The site on this DUF4326 domain-containing protein poses a problem of mixed chemistry. It is mostly helical, with nonpolar side chains lying among charged and polar ones, so a nanobody has to cover the greasy surface without leaving the neighbouring polar groups stripped of water and unpaired. The structures and effects described here are all computed predictions, assessed at the interface, and none has been measured.

Target sequence: MKPDITVVNKHHKAVGEYIGRGSPLGNPIPINNEIGDTRTVVIAKYKVWLDQKIADEDPVVCNELNRLAHIVMQDKPLRLVCYCKPQACHGDVIRAVLLKALKDLK

Starting nanobody: QVQLQESGGGLVQAGGSLRLSCAASGHTSIIGSVGWFRQAPGKEREFVGAIRFFGGITSYADSVKDRFTISRDNAKNTVYLEMNNLKPEDTAVYYCAAGDGLFGLRGEESDYIYWGQGTQVTVSS

Predicted starting complex, target first:
């Protein structure tokens, strides 16, 4: 009934779909401490990046988002695995995009 | 599973219009996109256009751009193909097909899992 999507830290659980560096949805935007970039700013830049990839219909990003959405569409829990939780991370952006897409599907 | 049923085909004069319907039934909650394909006698089946349910984004083959429009009625689980200014070369069996992709527009047959039986469209000169 309700989509079950959570972002989990890889060190705590190995089971799930990896979204970190090297994966199609990995955050390409580094934190630049020299100019005062915060985690919040980097995550906001990731959202812009992801929205642009979706708008461009980038096959790598869109195919991976579809693969993740299909897990939830089968009423299975989706665990987005990264290294950053409990801190906010790009996984929260991915979760929001998937939840919105699944809501608009209905 | 998902069942698709096309309707609205028939004979029409060149320059005329026709609206095809693709009604979906069964486990429709897993459908993320619908594509339209067509196959003329002696030719390979070709992409006509598609709609992605997330965002309502449509795309069309160049040969039908500006003449064909795809729309969706969520309440009826139905996708429409509105064909205007029809030409004899539009004569074909038209198929609707459904895939589970929510992101990216899909013009490849391999992206679609469920297929309708087809409806004949014949455009006379």
């Amino acid at each position: 009934m309700k989509p079950d999507i959570t972002v989990v830290n890889k060190h705590h659980k190995a089971v799930g779909e990896y979204i970190g560096r090297g994966s199609p949805l990995g955050n390409p935007i580094p934190i630049n401490n020299e100019i005062g970039d915060t985690r919040t700013v980097v995550i906001a830049k990731y959202k812009v990046w992801l929205d642009q990839k979706i708008a461009d219909e980038d096959p790598v990003v869109c195919n991976e988002l579809n693969r993740l959405a299909h897990i939830v569409m089968q009423d299975k829990p989706l665990r987005l695995v990264c290294y950053c939780k409990p801190q906010a991370c790009h996984g929260d952006v991915i979760r929001a995009v998937l939840l919105k897409a699944l809501k608009d599907l209905k | 599973q998902v069942q698709l049923q096309e309707s609205g085909g028939g004979l029409v004069q060149a320059g005329g219009s026709l609206r095809l319907s693709c009604a979906a039934s069964g486990h429709t909650s897993i459908i993320g996109s619908v594509g339209w394909f067509r196959q003329a006698p002696g030719k390979e089946r070709e992409f006509v256009g598609a709609i992605r349910f997330f965002g309502g984004i449509t795309s069309y083959a160049d040969s039908v751009k500006d003449r064909f429009t795809i729309s969706r009625d969520n309440a009826k689980n139905t996708v429409y193909l509105e064909m205007n200014n029809l030409k004899p070369e539009d004569t074909a069996v038209y198929y609707c097909a459904a895939g589970d992709g929510l992101f990216g527009l899909r013009g490849e047959e391999s992206d679609y899992i469920y297929w309708g039986q087809g409806t004949q469209v014949t455009v006379s000169s």

Residues are numbered sequentially along each chain, with no antibody numbering scheme. At the start, the binder's CDR3 places Phe103 against the target's Ile54, Cys62, Leu65, Asn66, Val97, Leu98 and Ala101. The backbones of binder Leu102 and Phe103 hydrogen-bond to target Asn66, and binder Asp100 bonds to target His70. From CDR2, Phe53 rests on target Leu105, and Phe54 on target Lys100, Ala101 and Asp104. This design is the first running best.

## Mutant 1: positions 32 and 103

Gly32Tyr with Phe103Val is predicted to diminish binding. No reliable pose emerges, so we can only reason from the old contacts. Binder Gly32, in CDR1, just grazes target Leu105, whereas Phe103 has a broad nonpolar footprint that valine is probably too short to cover. Tyrosine also adds bulk where there was no side chain, and either mutation could be responsible.

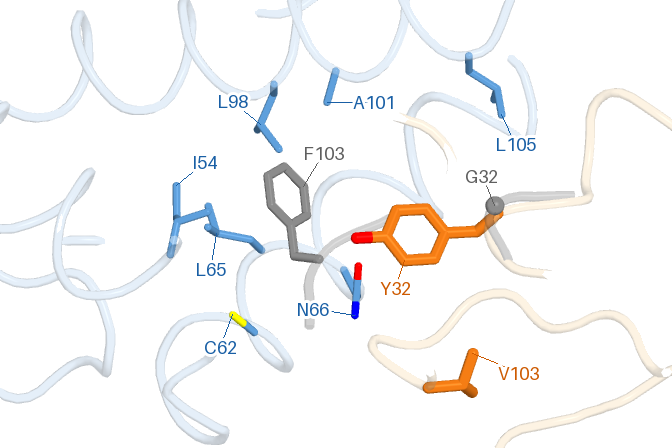
Gly32Tyr and Phe103Val laid onto the earlier pose, with old side chains gray, new ones orange and target residues, including Ile54, Leu65 and Leu105, blue. Dashes in these pictures mark polar contacts in a single prediction; the text counts only contacts that most of the models share.

## Mutant 2: positions 102 and 103

Predicted affinity falls with Leu102Trp and Phe103Ser, and the complex cannot be modelled with confidence. Binder Leu102 had been lying against the target's Met73 and Leu105. A large indole may not fit there, while the small, polar serine offers little to the hydrophobic residues that surrounded Phe103.

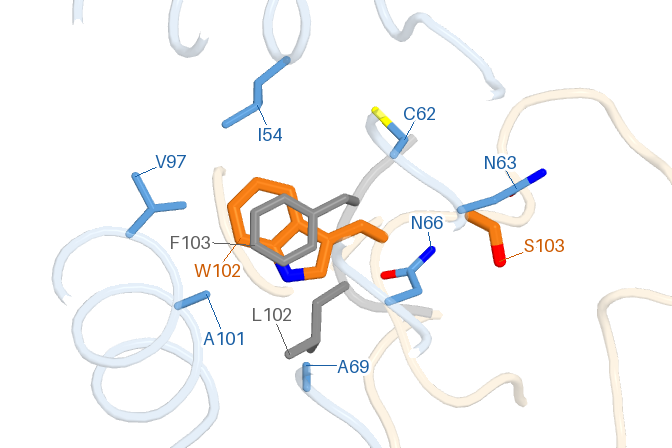
Leu102Trp and Phe103Ser laid onto the earlier pose, with target Ile54, Cys62, Asn66 and Ala69.

## Mutant 3: positions 52 and 102

Combining Arg52Asn and Leu102Lys is predicted to diminish binding, again without a trustworthy pose. Binder Arg52, in CDR2, only brushes target Ile54 in the starting design. Lysine would bring a charge to the nonpolar surface of target Met73 and Leu105, a plausible cost, though it cannot be separated from the loss of the arginine.

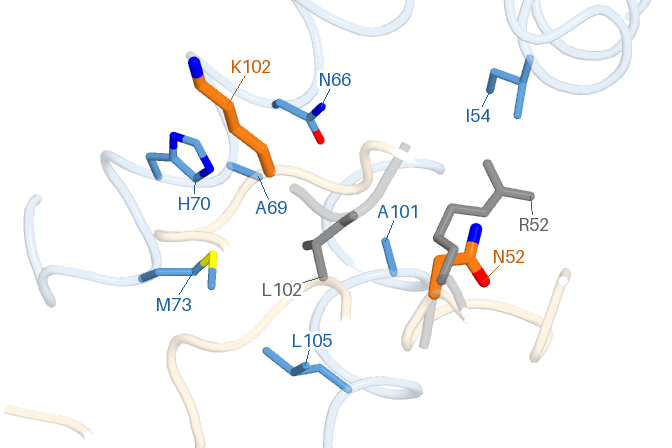
Arg52Asn and Leu102Lys laid onto the earlier pose, with target Ile54, Met73 and Leu105.

## Mutant 4: positions 55 and 105

With Gly55Arg and Leu105Pro, predicted affinity rises sharply. Binder Gly55 had no consistent contact, but Arg55 makes a backbone hydrogen bond with target Asp104. In CDR3, proline leans on target Glu57 just as the leucine did, and its ring may stiffen the loop.

The interface also shifts elsewhere. Binder Arg52 gains a salt bridge to target Glu57, and framework Arg72 bonds to the backbone of target Asp104. Binder Phe54 loses its contact with that aspartate, and binder Arg106 its hydrogen bond to target Asn63. Better pairing with the acidic parts of the site probably outweighs these losses, although neither mutation can be credited alone. Both pass into the new running best.

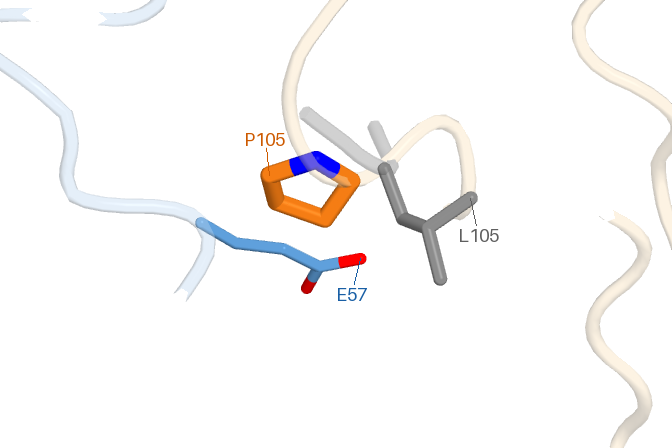
The binder's Leu105Pro beside target Glu57.

## Mutant 5: position 102

Leu102Val alone is predicted to boost binding. In the running best, the leucine keeps its backbone bond to target Asn66 and its contact with target Leu105, but no longer packs against Met73. Valine retains both interactions and recovers Met73, while binder Phe103 gives up target Ala101. A compact, branched hydrophobe seems to settle better into this space, and Val102 is carried forward.

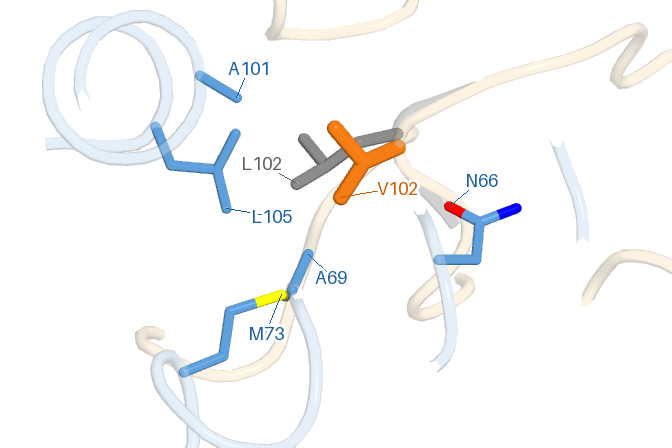
Leu102Val with target Asn66, Met73 and Leu105.

## Mutant 6: positions 29 and 53

Ser29Phe and Phe53Pro together lower predicted affinity. Binder residue 29 only skims target Met73 in either form, and Pro53 still rests on target Leu105, so the larger changes lie elsewhere. Binder Phe54 picks up target Ile54 and Val97, but Arg72 loses its bonds to the backbone of target Asp104 and Leu105, and Val102 loses target Met73. Binder Arg55 also comes near the like charge of target Lys47. Proline may be reshaping CDR2, at a cost the extra packing does not repay. The running best is unchanged.

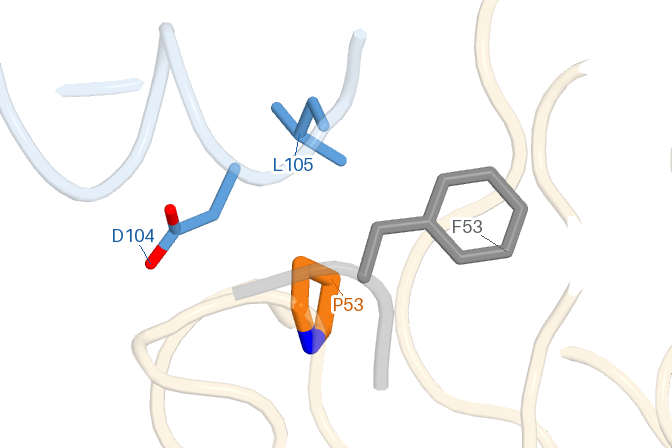
Phe53Pro with target Asp104 and Leu105.

## Mutant 7: positions 55 and 103

Predicted affinity drops steeply for Arg55Phe with Phe103Tyr, and no dependable pose is found. The first mutation removes a positive charge from the binder residue that bonded to target Asp104. The second keeps the aromatic ring but adds a hydroxyl, which might be buried without a partner among target Leu65, Val97 and Leu98. Either could contribute.

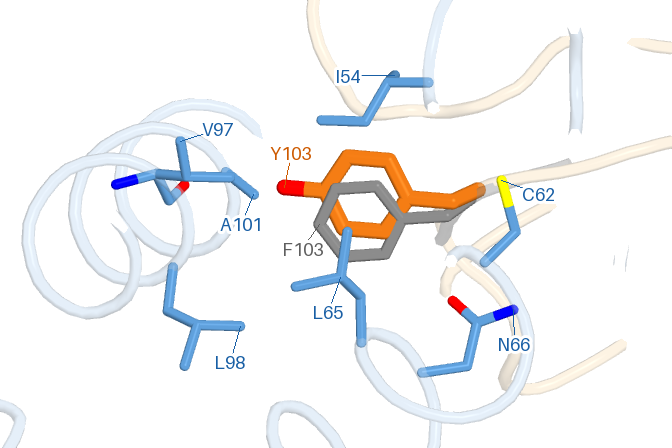
Phe103Tyr with target Ile54, Leu65, Val97 and Leu98.

## Mutant 8: positions 30 and 103

Ile30Met plus Phe103Gln is predicted to diminish binding greatly, leaving the nanobody's placement uncertain. Binder Ile30 has only a glancing contact with target Met73. Glutamine is therefore the likelier cause, since its amide is costly to take out of water and the target's aliphatic side chains cannot hydrogen-bond to it.

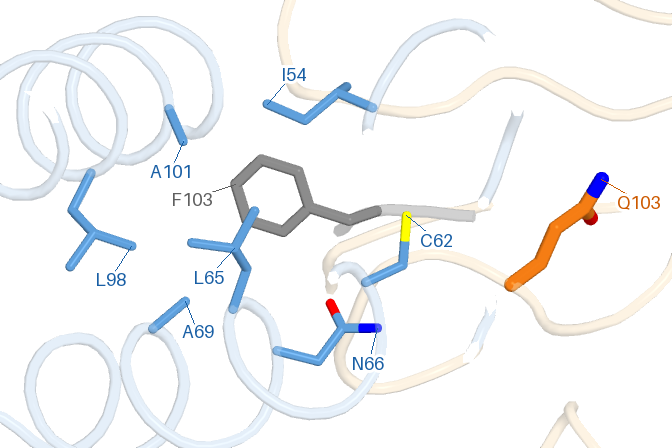
Phe103Gln laid onto the earlier pose, with target Ile54, Cys62, Leu65 and Leu98.

## Mutant 9: positions 54 and 104

A large fall in predicted affinity follows Phe54Gln and Gly104Asn, with no convincing pose. Binder Phe54 had covered target Lys100 and Ala101, and glutamine is a poor substitute for that flat, nonpolar face. Binder Gly104 scarcely meets target Glu57 and Cys62, but glycine allows backbone angles that CDR3 may need in order to present Phe103. The pair leaves both explanations open.

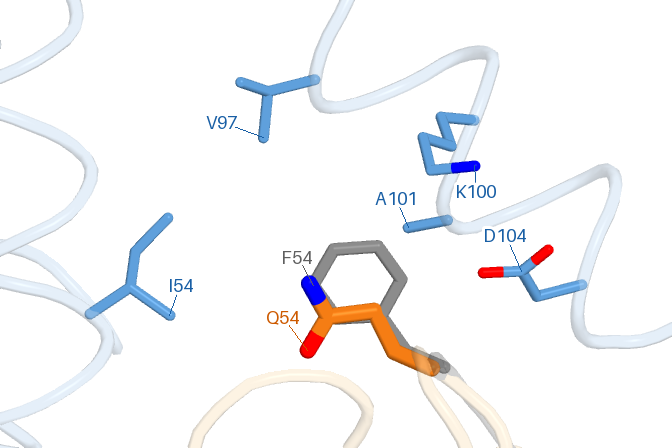
Phe54Gln with target Lys100, Ala101 and Asp104.

## Mutant 10: positions 34 and 101

Val34Met and Gly101Leu leave predicted affinity about the same. Binder residue 34 has no stable target contact before or after. Leu101, like the glycine, only grazes target Asn66 and His70, while binder Pro105 slips off target Glu57. There appears to be room for a side chain at 101, but leucine makes little use of those polar neighbours. Neither mutation is kept.

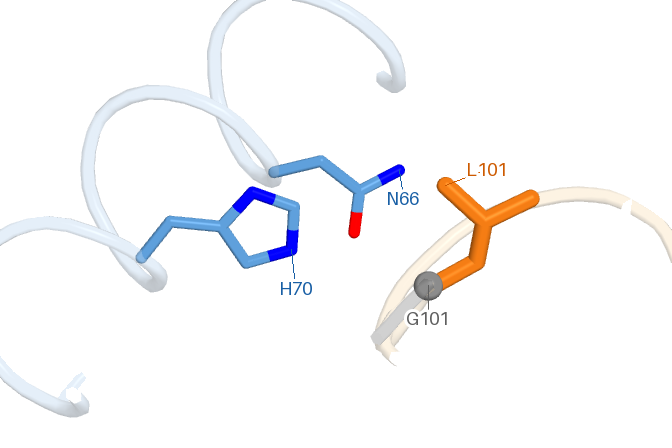
Gly101Leu with target Asn66 and His70.

## Mutant 11: positions 32 and 101

The pairing of Gly32Ala and Gly101Asn is predicted to boost binding. Binder Ala32 turns a marginal touch on target Leu105 into real packing. Binder Asn101 lies against target Asn66 and hydrogen-bonds to His70, as leucine's side chain could not. In exchange, binder Asp100 stops packing on target His70 and Val102 on target Met73. Each new side chain seems matched to its surroundings, a methyl against leucine and an amide against histidine, though their shares of the gain are unknown. Both join the running best.

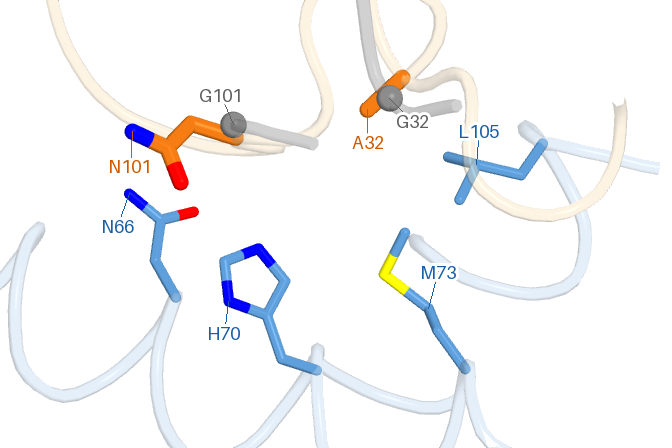
Gly32Ala and Gly101Asn with target Asn66, His70, Met73 and Leu105.

## Mutant 12: positions 103 and 104

Phe103Pro with Gly104Ser sends predicted affinity down sharply, and the pose is no longer well defined. Proline removes the aromatic ring and the backbone NH, putting both the hydrophobic packing and the bond to target Asn66 at risk. Serine may further restrict the loop at a position that hardly contacts the target.

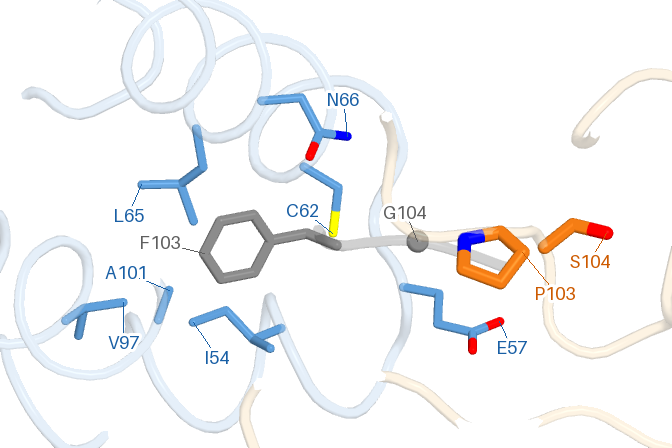
Phe103Pro and Gly104Ser laid onto the earlier pose, with target Ile54, Glu57, Cys62 and Asn66.

## Mutant 13: position 103

On its own, Phe103Leu is predicted to diminish binding. Leucine keeps the backbone bond to target Asn66 and still meets Ile54, Cys62 and Leu65, but it loses the packing against Asn66, Val97 and Leu98. This single mutation isolates the side chain, and it suggests that hydrophobicity is not enough: the ring's size and shape let it reach both groups of target residues. Phe103 stays.

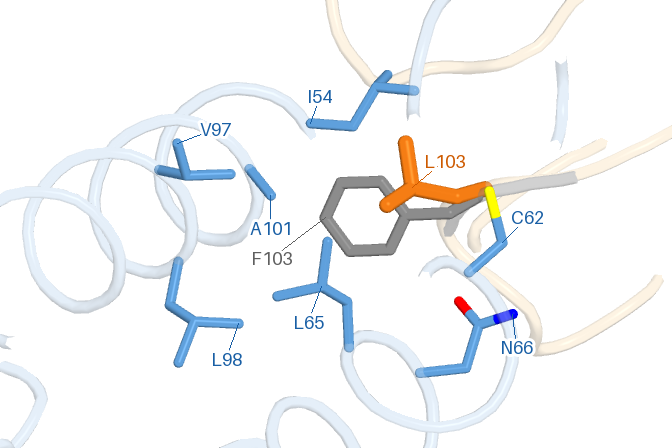
Phe103Leu with target Ile54, Cys62, Leu65, Val97 and Leu98.

## Mutant 14: position 30

Ile30Leu makes no appreciable difference to predicted affinity. Both isomers merely brush target Met73, so moving the branch point probably changes little at the interface. The running best keeps Ile30.

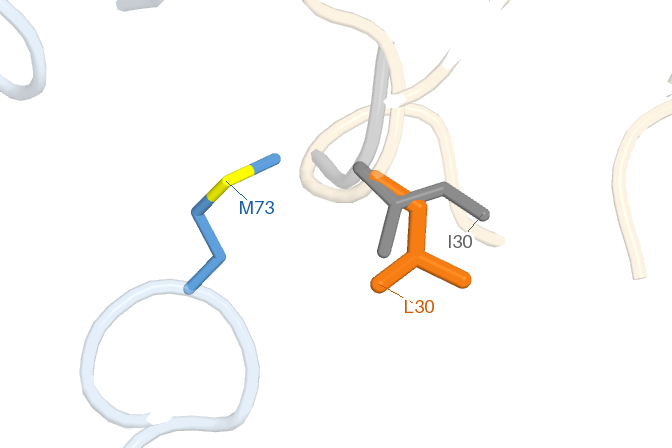
Ile30Leu beside target Met73.

## Mutant 15: positions 33 and 100

Predicted affinity holds level with Ser33Ala and Asp100Thr. Binder residue 33 makes no lasting target contact in either form. By now, Asp100 holds target His70 only through a backbone hydrogen bond, which threonine preserves, so the carboxylate appears dispensable. Neither mutation is adopted.

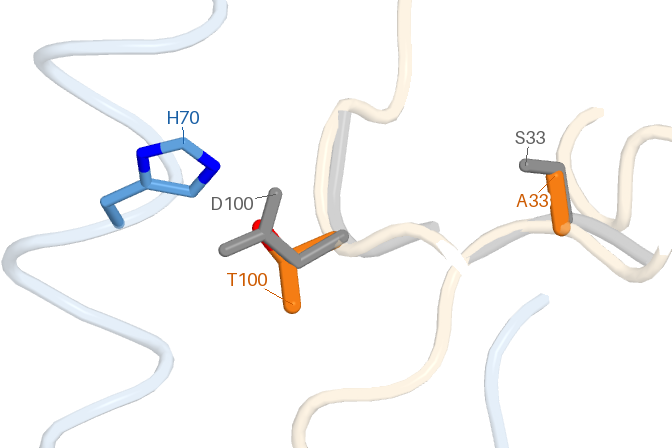
Ser33Ala and Asp100Thr, with target His70.

## Mutant 16: positions 57 and 100

Ile57Lys with Asp100Thr is predicted to leave binding essentially unchanged. Thr100 again keeps the backbone bond to target His70. Binder residue 57 stays clear of the target, so the new positive charge finds no partner there. The running best stands.

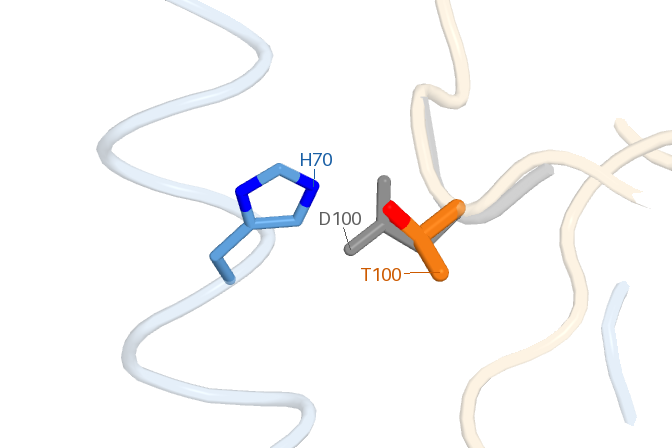
Asp100Thr beside target His70.

## What the target asks of a binder

The best design overall is mutant 11, carrying Gly32Ala, Gly55Arg, Gly101Asn, Leu102Val and Leu105Pro. Its predicted affinity is far above that of the start, and its interface is modelled with confidence. In this model, binder Arg55 also forms a salt bridge with target Asp51.

Final nanobody: QVQLQESGGGLVQAGGSLRLSCAASGHTSIIASVGWFRQAPGKEREFVGAIRFFRGITSYADSVKDRFTISRDNAKNTVYLEMNNLKPEDTAVYYCAAGDNVFGPRGEESDYIYWGQGTQVTVSS

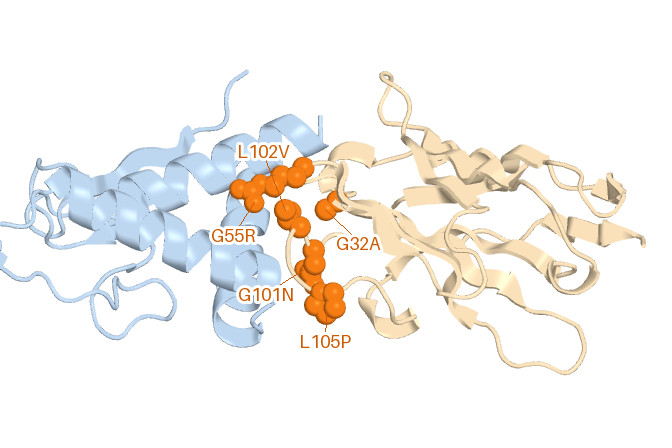
The whole final complex, with the target pale blue, the binder pale orange and side chains that differ from the start as orange spheres.

The predictions favor an interface built around binder Phe103, whose ring spans target Ile54, Cys62, Leu65, Val97 and Leu98. Beside it, they favor a compact hydrophobe at binder position 102 and a hydrogen-bonding amide at 101, with the CDR3 backbone bonded to target Asn66 and His70. Target Leu105 takes nonpolar contacts from binder Ala32, Phe53 and Val102, while Phe54 covers target Lys100 and Ala101.

Around this core, the favored designs use arginines: binder Arg52 pairs with target Glu57, Arg55 with Asp51, and Arg72 with the backbone of Asp104 and Leu105. They also have proline at binder position 105, though it was only tested together with Arg55. Binder positions 30, 33, 34, 57 and 100 tolerate the substitutions seen in the neutral mutants, with no predicted gain.

The clearest thing to avoid is replacing Phe103, since every mutant that does so has lower predicted affinity. On the weaker evidence of paired mutations, the predictions also argue against bulk at binder position 32, a large or charged residue at 102, proline at 53, a polar residue at 54, and giving up Gly104.